The target was a HEAT repeat domain-containing protein from Providencia, or possibly one domain of it.

Target sequence: MDKVIVGMLTKLTFRVNDEIKIAAISALGDFKATIEYNDAIIRIIDLCQDPNKEVAVSAINTLSKLSIYFLHSSLPKH

Starting antibody Fv (heavy chain H: and light chain L:, each numbered sequentially, with target residues left unprefixed): VH: QVQLQESGPGLVKPSQTLSLTCSFSGFSLDDDFEDVGWIRQPSGKGLEWLAHIEFNDSKSYNPSLKSRLTISKDTSKNQVSLKITSVTAADTAVYFCARQTFSSARLYDWGQGTLVTVSS VL: DIQMTQSTSSLSASVGDRVTITCRASQDVSDQFSWYQQKPGKAVKLLIYYIRHLQSGVPSRFSGSGSGTDYTLTISSLQQEDFATYFCLQQSDYPLTFGQGTKLEIK

Here is the predicted structure of the unmutated complex.
């Protein structure tokens, strides 16, 4: 379920409307599953350089929220 | 590793239904959240996207072929099928299937293609 | 439908040349833009996605750039294996559409 939502949110980050982009970027930060979806991570990193400052700030904040998930998995994934 | 292979009839008569199957290995539509699409290329011409089916069974079709297309999947067999009804000579092409990530604009694993000729 | 135009259908070059291939979209494609390489008898190969990101295994002599409606693929020093046909693709809106292709030939 969460992985489907992450994929849909990632698609929404490609909308031209900046309010929709920002909402999708922010929501991606709310799902741990986002770190398992490389296309989402690559997209958020690209959006940190978006010419719209509000989009870029949202992407930076979301990447920061997600970074804590990278610090820990002490158990190997299959 | 990842492989996709198209199979089809080779030759089809006008007005008949063309049926194509993409058999793949190295990924699963449901487990890996991958989509599969169909693209065709008439001889000496460009690529035309036909349809894709998402892991969640959502389907998208090229509107230029109107309701002649049907895409379906059989996840247990790792197969995706495409049917094109009422074929004409304009449907003569090499047909490719390709793997696509659910959320991105990349068709990153392609089959080698299968030629279908529509001729009386 | 979004139309993708590769104005040059054929381009001749020599090994070692810097080559630029262009693609123009009829509207903004919002980073949903990629480049593909096609050689006879081989599967189509993804080169670049999201305008500028190299697919795994693609040599660094390939690069992509552009924004909005104008995009370029650059090969910085052409190699023998780079003679092929190159296609752009947009996935911003359905139907997905490709450019007509640019064939890169030996001079």

The structures and binding effects described here may be plausible, but all were computed and none was measured.

The first round combined L:Q32L with L:H53S, and predicted affinity fell below that of the starting design. L:Q32, in CDR-L1, had rested against the target's F14, while L:H53, in CDR-L2, had packed against I42 and D46 and hydrogen-bonded to D46. The variant could not be placed reliably on the target. Serine may have been too short to stand in for histidine, but the two swaps could not be judged separately.

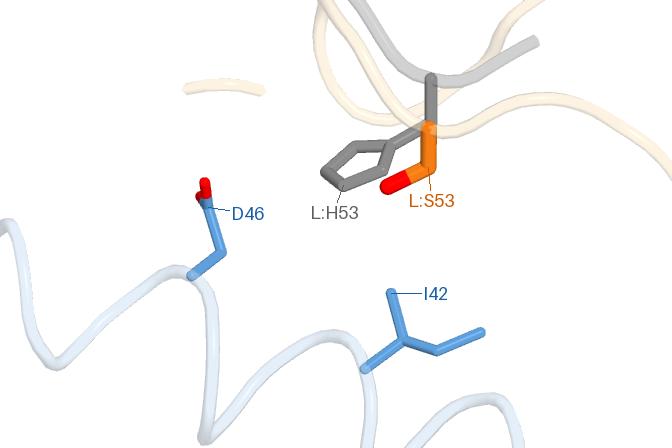
L:H53S beside I42 and D46, with the old side chain in gray, the new one in orange and target residues in blue. Only one of the repeated predictions is pictured each time, with dashes for its possible hydrogen bonds; the text counts only contacts that most of the models share.

In round two, L:H53R alone seemed to diminish predicted affinity. Arginine might look like a natural partner for the acidic D46, yet no dependable binding pose emerged. The compact histidine ring probably suited the space beside I42 and D46 better than a long, flexible side chain did.

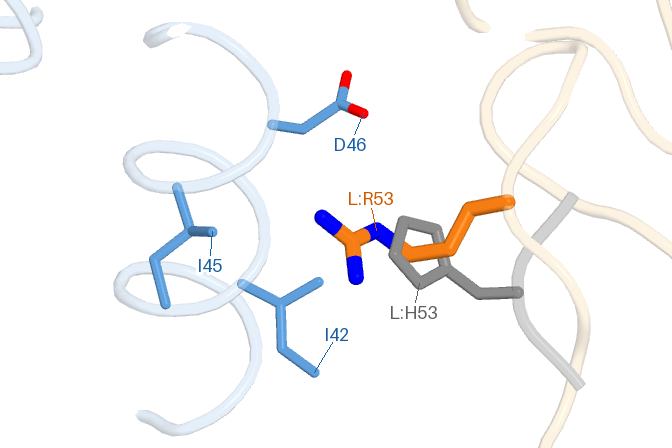
L:H53R with the target's I42, I45 and D46.

Round three brought L:D31N, predicted to bind more loosely than the starting design. L:D31, in CDR-L1, had packed against F14 and R43 and formed a salt bridge with R43. Asparagine keeps nearly the same shape but drops the negative charge. Although the variant's position on the target was uncertain, so conservative a swap suggested that the charge itself mattered.

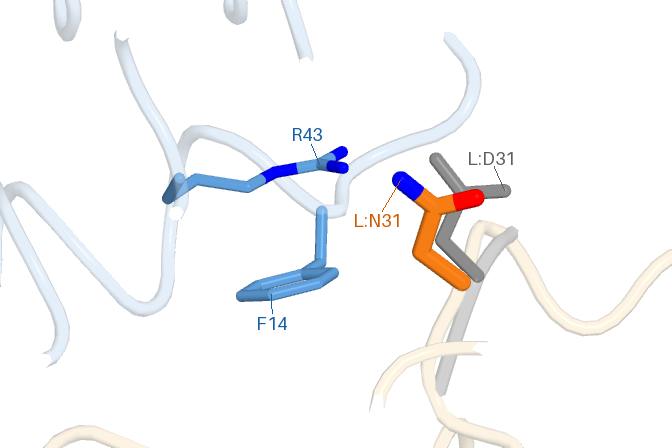
L:D31N near F14 and R43, with the variant laid onto the earlier design's pose.

In round four, the variant carrying H:F33Y and L:Q32L performed better in the predictions and became the best design so far. H:F33, in CDR-H1, had packed against K3. Tyrosine kept that contact, reached V4 and hydrogen-bonded to the backbone of M1, while neighboring H:E34 gained a salt bridge with K3. L:L32 lay against F14 as glutamine had, offering the aromatic ring a more hydrophobic partner. Either swap could have helped, and both were carried forward.

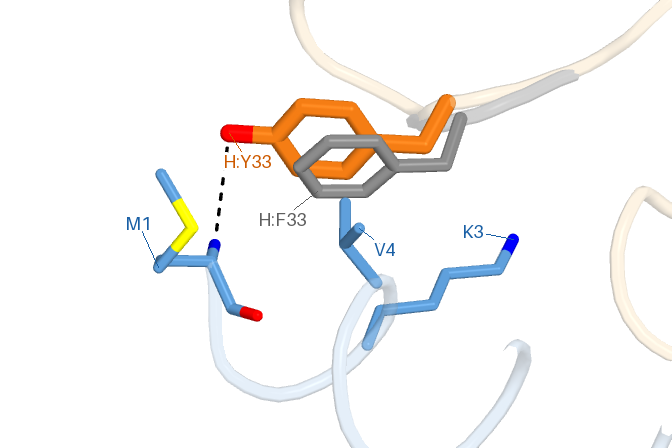
H:F33Y with M1, K3 and V4, the old binder laid onto the new pose.

Under L:S92Y in round five, predicted affinity held steady. L:S92, in CDR-L3, had no lasting contact with the target, and tyrosine only grazed F14 and V16. L:S30 picked up a hydrogen bond to the F14 backbone, but these additions brought no clear benefit, and the swap was not kept.

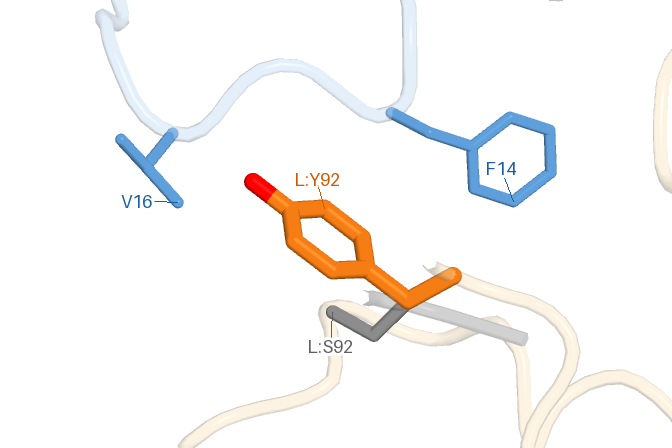
L:S92Y beside the target's F14 and V16.

Round six tested H:T101A, which raised predicted affinity relative to the best design so far. This CDR-H3 threonine had hydrogen-bonded to D39 in the starting design, but by now it only brushed that residue. Alanine made no consistent target contact, so the contacts did not explain the gain. The swap was kept.

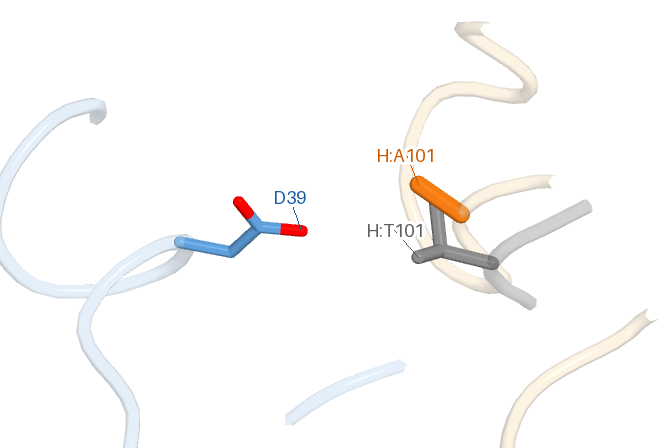
H:T101A near the target's D39.

Round seven returned to L:S92Y, now alongside H:A101, and it seemed to leave predicted affinity intact. The tyrosine again just skimmed F14 and V16. Elsewhere, H:S103 gained packing and a hydrogen bond with Y37, and L:S30 bonded to the F14 backbone. A longer set of contacts did not translate into a better design, so serine stayed.

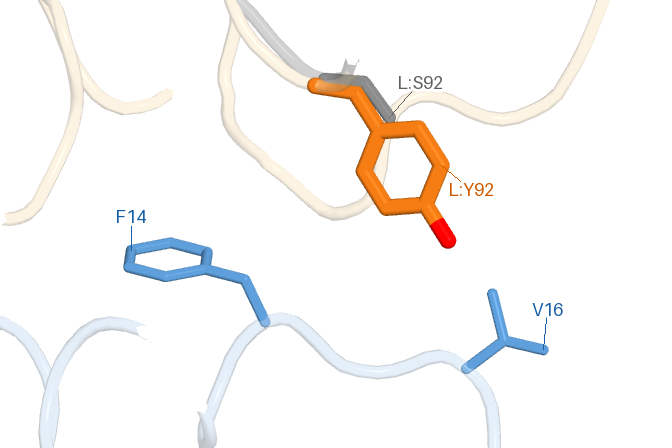
L:S92Y with F14 and V16 of the target.

Round eight paired H:Y33D with L:R52P, a combination predicted to bind far more loosely than the best design so far. H:Y33 had covered K3 and V4 and bonded to the M1 backbone, and L:R52, in CDR-L2, had formed a salt bridge with D46. No trustworthy pose was found. Aspartate removed a broad ring, while proline removed a charge and could have distorted its loop, so either might have been responsible.

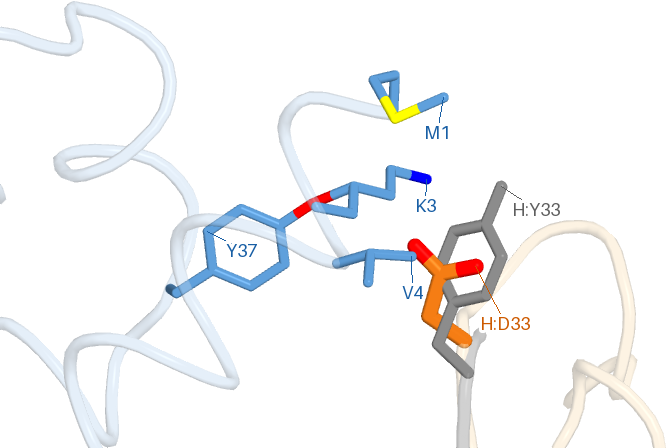
H:Y33D among the target's M1, K3, V4 and Y37.

In round nine, the variant with L:L32W and L:Y50V performed far worse in the predictions. L:L32 and the CDR-L2 residue L:Y50 had both packed against F14, with the tyrosine also reaching I42 and R43. The swaps enlarged one side chain and shrank the other, and the modelled complex became uncertain. A disturbed fit around F14 was a plausible cause, though this round could not apportion the blame.

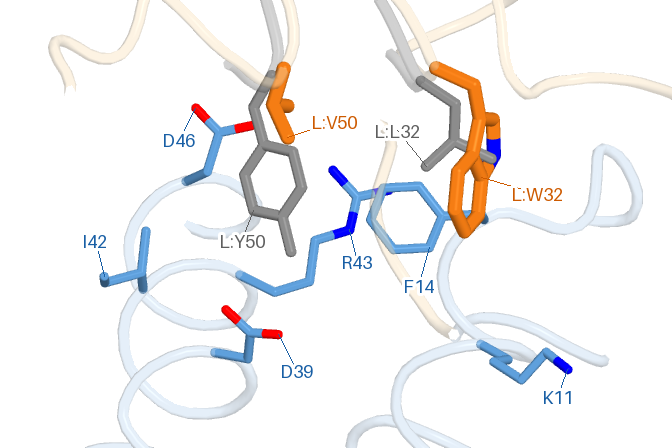
L:Y50V and L:L32W near F14, I42 and R43, with the variant laid onto the earlier design's pose.

Under H:F55L and L:Y50S in round ten, predicted affinity dropped sharply. H:F55, in CDR-H2, had packed against V4, and L:Y50 had spanned F14, I42 and R43. Both swaps traded an aromatic ring for something smaller, and the binder had no convincing placement. Packing may have been lost at either site or both.

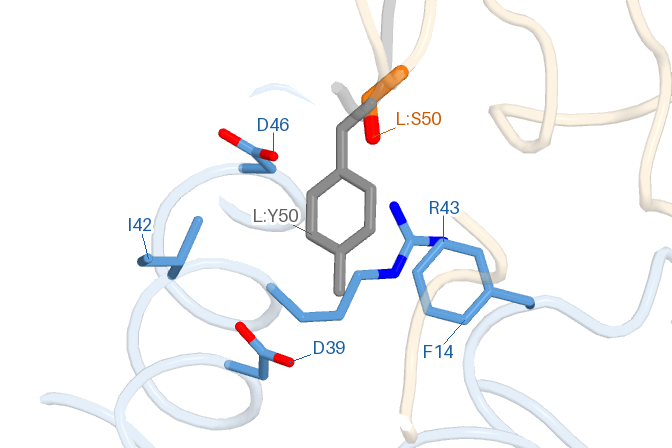
L:Y50S with the target's F14, D39, I42, R43 and D46.

Round eleven tried H:F102V alone, and predicted affinity was greatly lowered. H:F102, in CDR-H3, had lain over G7 and M8. Glycine has no side chain, so it leaves a hollow on a helix that a flat ring can cover. The variant gave no reliable pose, suggesting that hydrophobicity alone was not enough and that the short, branched valine could not fill this space.

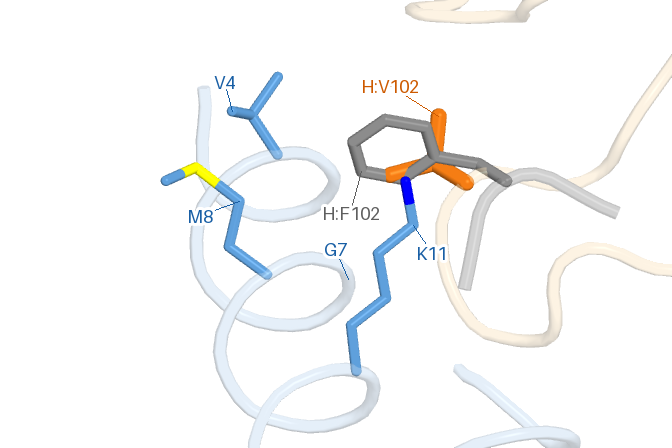
H:F102V facing V4, G7, M8 and K11.

In round twelve, H:S104Y seemed to diminish predicted affinity. The CDR-H3 serine had made no stable target contact, whereas tyrosine packed against K11, and H:F102 gained contact with V4. However, H:S103 lost its packing against G7 and T10. The added bulk may have shifted the loop, trading a close fit on the helix for less useful contacts.

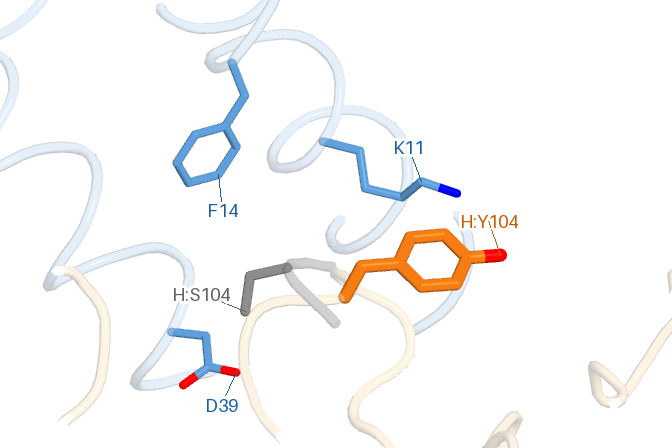
H:S104Y near the target's K11, F14 and D39.

Round thirteen isolated L:L32W, which was predicted to bind much more loosely than the best design so far. Leucine had sat against F14, and with tryptophan the binder's position became doubtful. The large indole was probably too bulky for a site that had accommodated glutamine and leucine. This swap could have accounted for round nine by itself, leaving the effect of L:Y50V unknown.

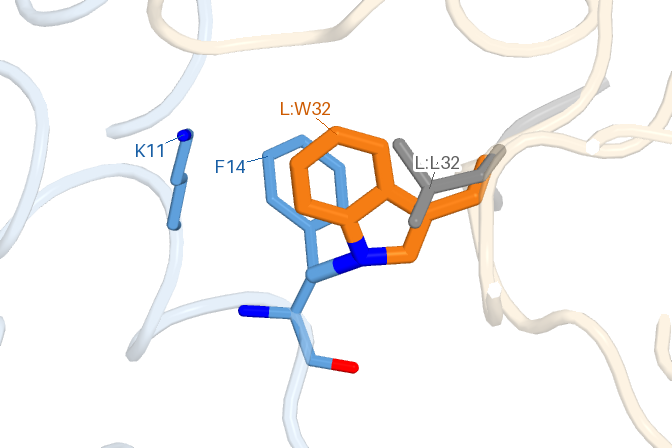
L:L32W beside the target's K11 and F14.

In round fourteen, the variant combining H:F102I and L:Y50K performed far worse in the predictions. The rings that had covered G7 and M8, and F14, I42 and R43, were both gone, and no credible pose remained. Isoleucine is branched like valine and may have shared its poor fit, while lysine would have put a positive charge near R43. Neither explanation was tested separately.

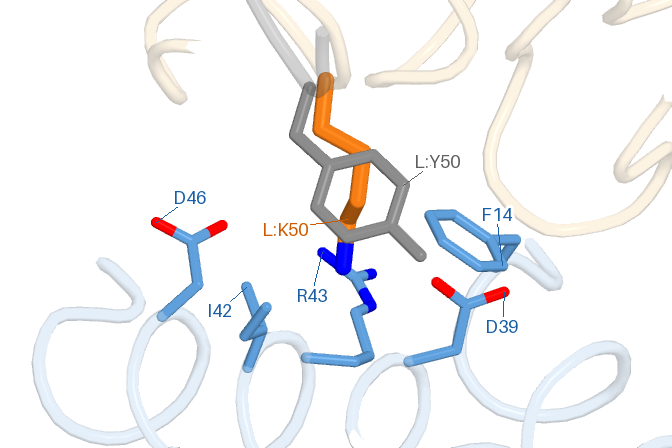
L:Y50K near F14, I42 and R43, with the variant laid onto the earlier design's pose.

Under H:S103R in round fifteen, predicted affinity fell steeply. This CDR-H3 serine had nestled against G7 and T10, and the arginine variant could not be positioned with confidence. So close an approach to the helix probably left little room for a long side chain, and a positive charge near K11 may have added to the cost.

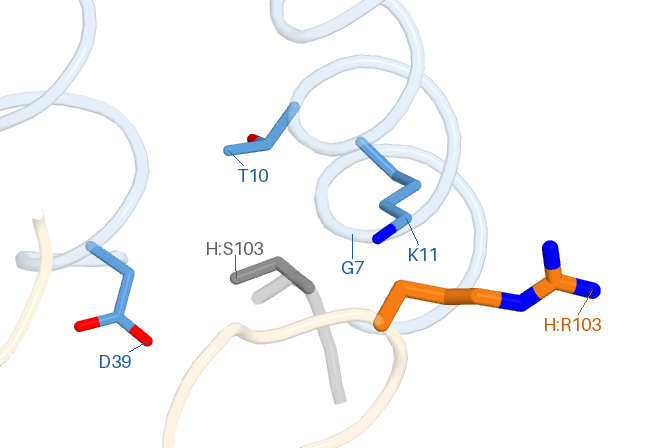
H:S103R among G7, T10, K11 and D39.

Round sixteen introduced L:S30G, which raised predicted affinity and was carried forward. The CDR-L1 serine had been only in marginal contact with F14, and glycine made no lasting contact. The other changes lay in the heavy chain. H:D32 gained packing and a salt bridge with K3 as H:E34 lost its own bridge, and H:Y33 bonded to the K3 backbone but left V4. H:S103 also lost its packing on G7. Glycine's flexibility may have let the binder settle differently, but the contacts offered no direct explanation.

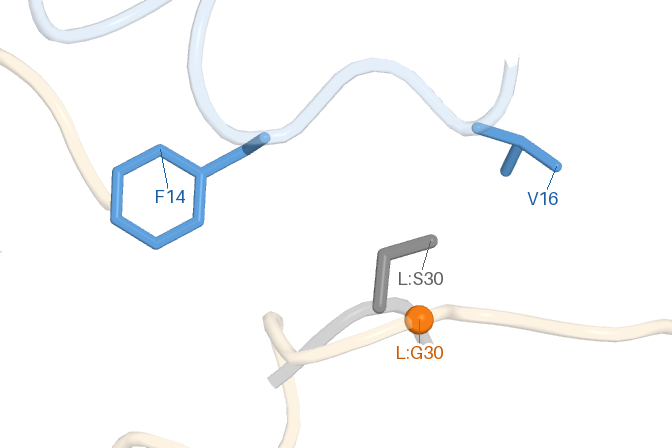
L:S30G near the target's F14 and V16.

In round seventeen, H:Y108E together with L:S92Y seemed to enhance predicted affinity, and both were kept. At H:108, in CDR-H3, neither residue made steady contact with the target. L:Y92, unlike the serine it replaced, packed against R15 and V16, hydrogen-bonded to R15 through its own backbone and bonded to the backbone of V16. L:D93 gained a salt bridge with R15, while L:Y50 lost its packing against R43. Engaging this target loop plausibly helped. Yet L:S92Y had twice made no clear difference, so the gain could have come from H:Y108E, from the tyrosine working better alongside L:G30, or from a combination.

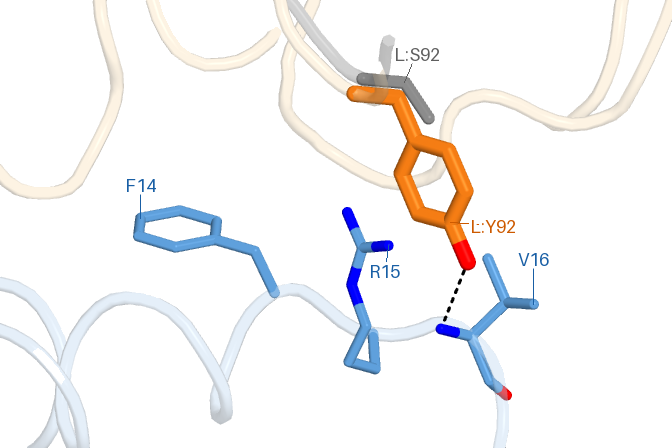
L:S92Y with the target's F14, R15 and V16.

This design was the best overall, with a confidently modelled interface and predicted binding far better than at the start. It carried H:F33Y, H:T101A, H:Y108E, L:S30G, L:Q32L and L:S92Y.

Final sequences: VH: QVQLQESGPGLVKPSQTLSLTCSFSGFSLDDDYEDVGWIRQPSGKGLEWLAHIEFNDSKSYNPSLKSRLTISKDTSKNQVSLKITSVTAADTAVYFCARQAFSSARLEDWGQGTLVTVSS VL: DIQMTQSTSSLSASVGDRVTITCRASQDVGDLFSWYQQKPGKAVKLLIYYIRHLQSGVPSRFSGSGSGTDYTLTISSLQQEDFATYFCLQQYDYPLTFGQGTKLEIK

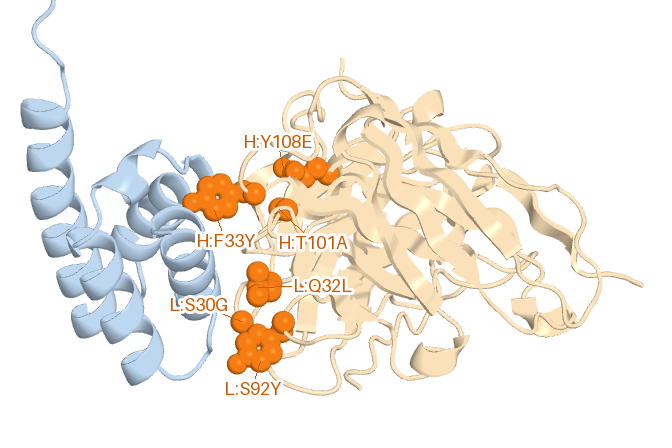
The whole final complex, with the target in pale blue, the binder in pale orange and side chains that differ from the start as orange spheres.

For this target, the predictions favored close coverage of the helix running from K3 to F14. That meant an aromatic ring at H:102 over G7, M8 and K11, a small polar residue at H:103 bonding to Y37 and the G7 backbone, and a small neighbor at H:104. Around F14, they favored a medium-sized side chain such as leucine at L:32. The rings of H:Y33 at K3, H:F55 at V4, L:Y50 at F14 and L:Y92 at R15 and V16 also belonged to the best design, although they were changed only in pairs or, for L:Y92, made no clear difference alone.

Polar partners surrounded this core. The best supported were an acid at L:31 facing R43 and histidine at L:53 facing D46. The final model also paired H:D32 with K3, H:E54 with K11, H:R106 with D39 and L:D93 with R15. At H:101 and L:30, where contact had become marginal, alanine and glycine were preferred. The predictions argued against crowding L:32, H:103 or H:104, shrinking H:F102, neutralizing L:D31, or putting arginine at L:53 merely because an acid lay opposite.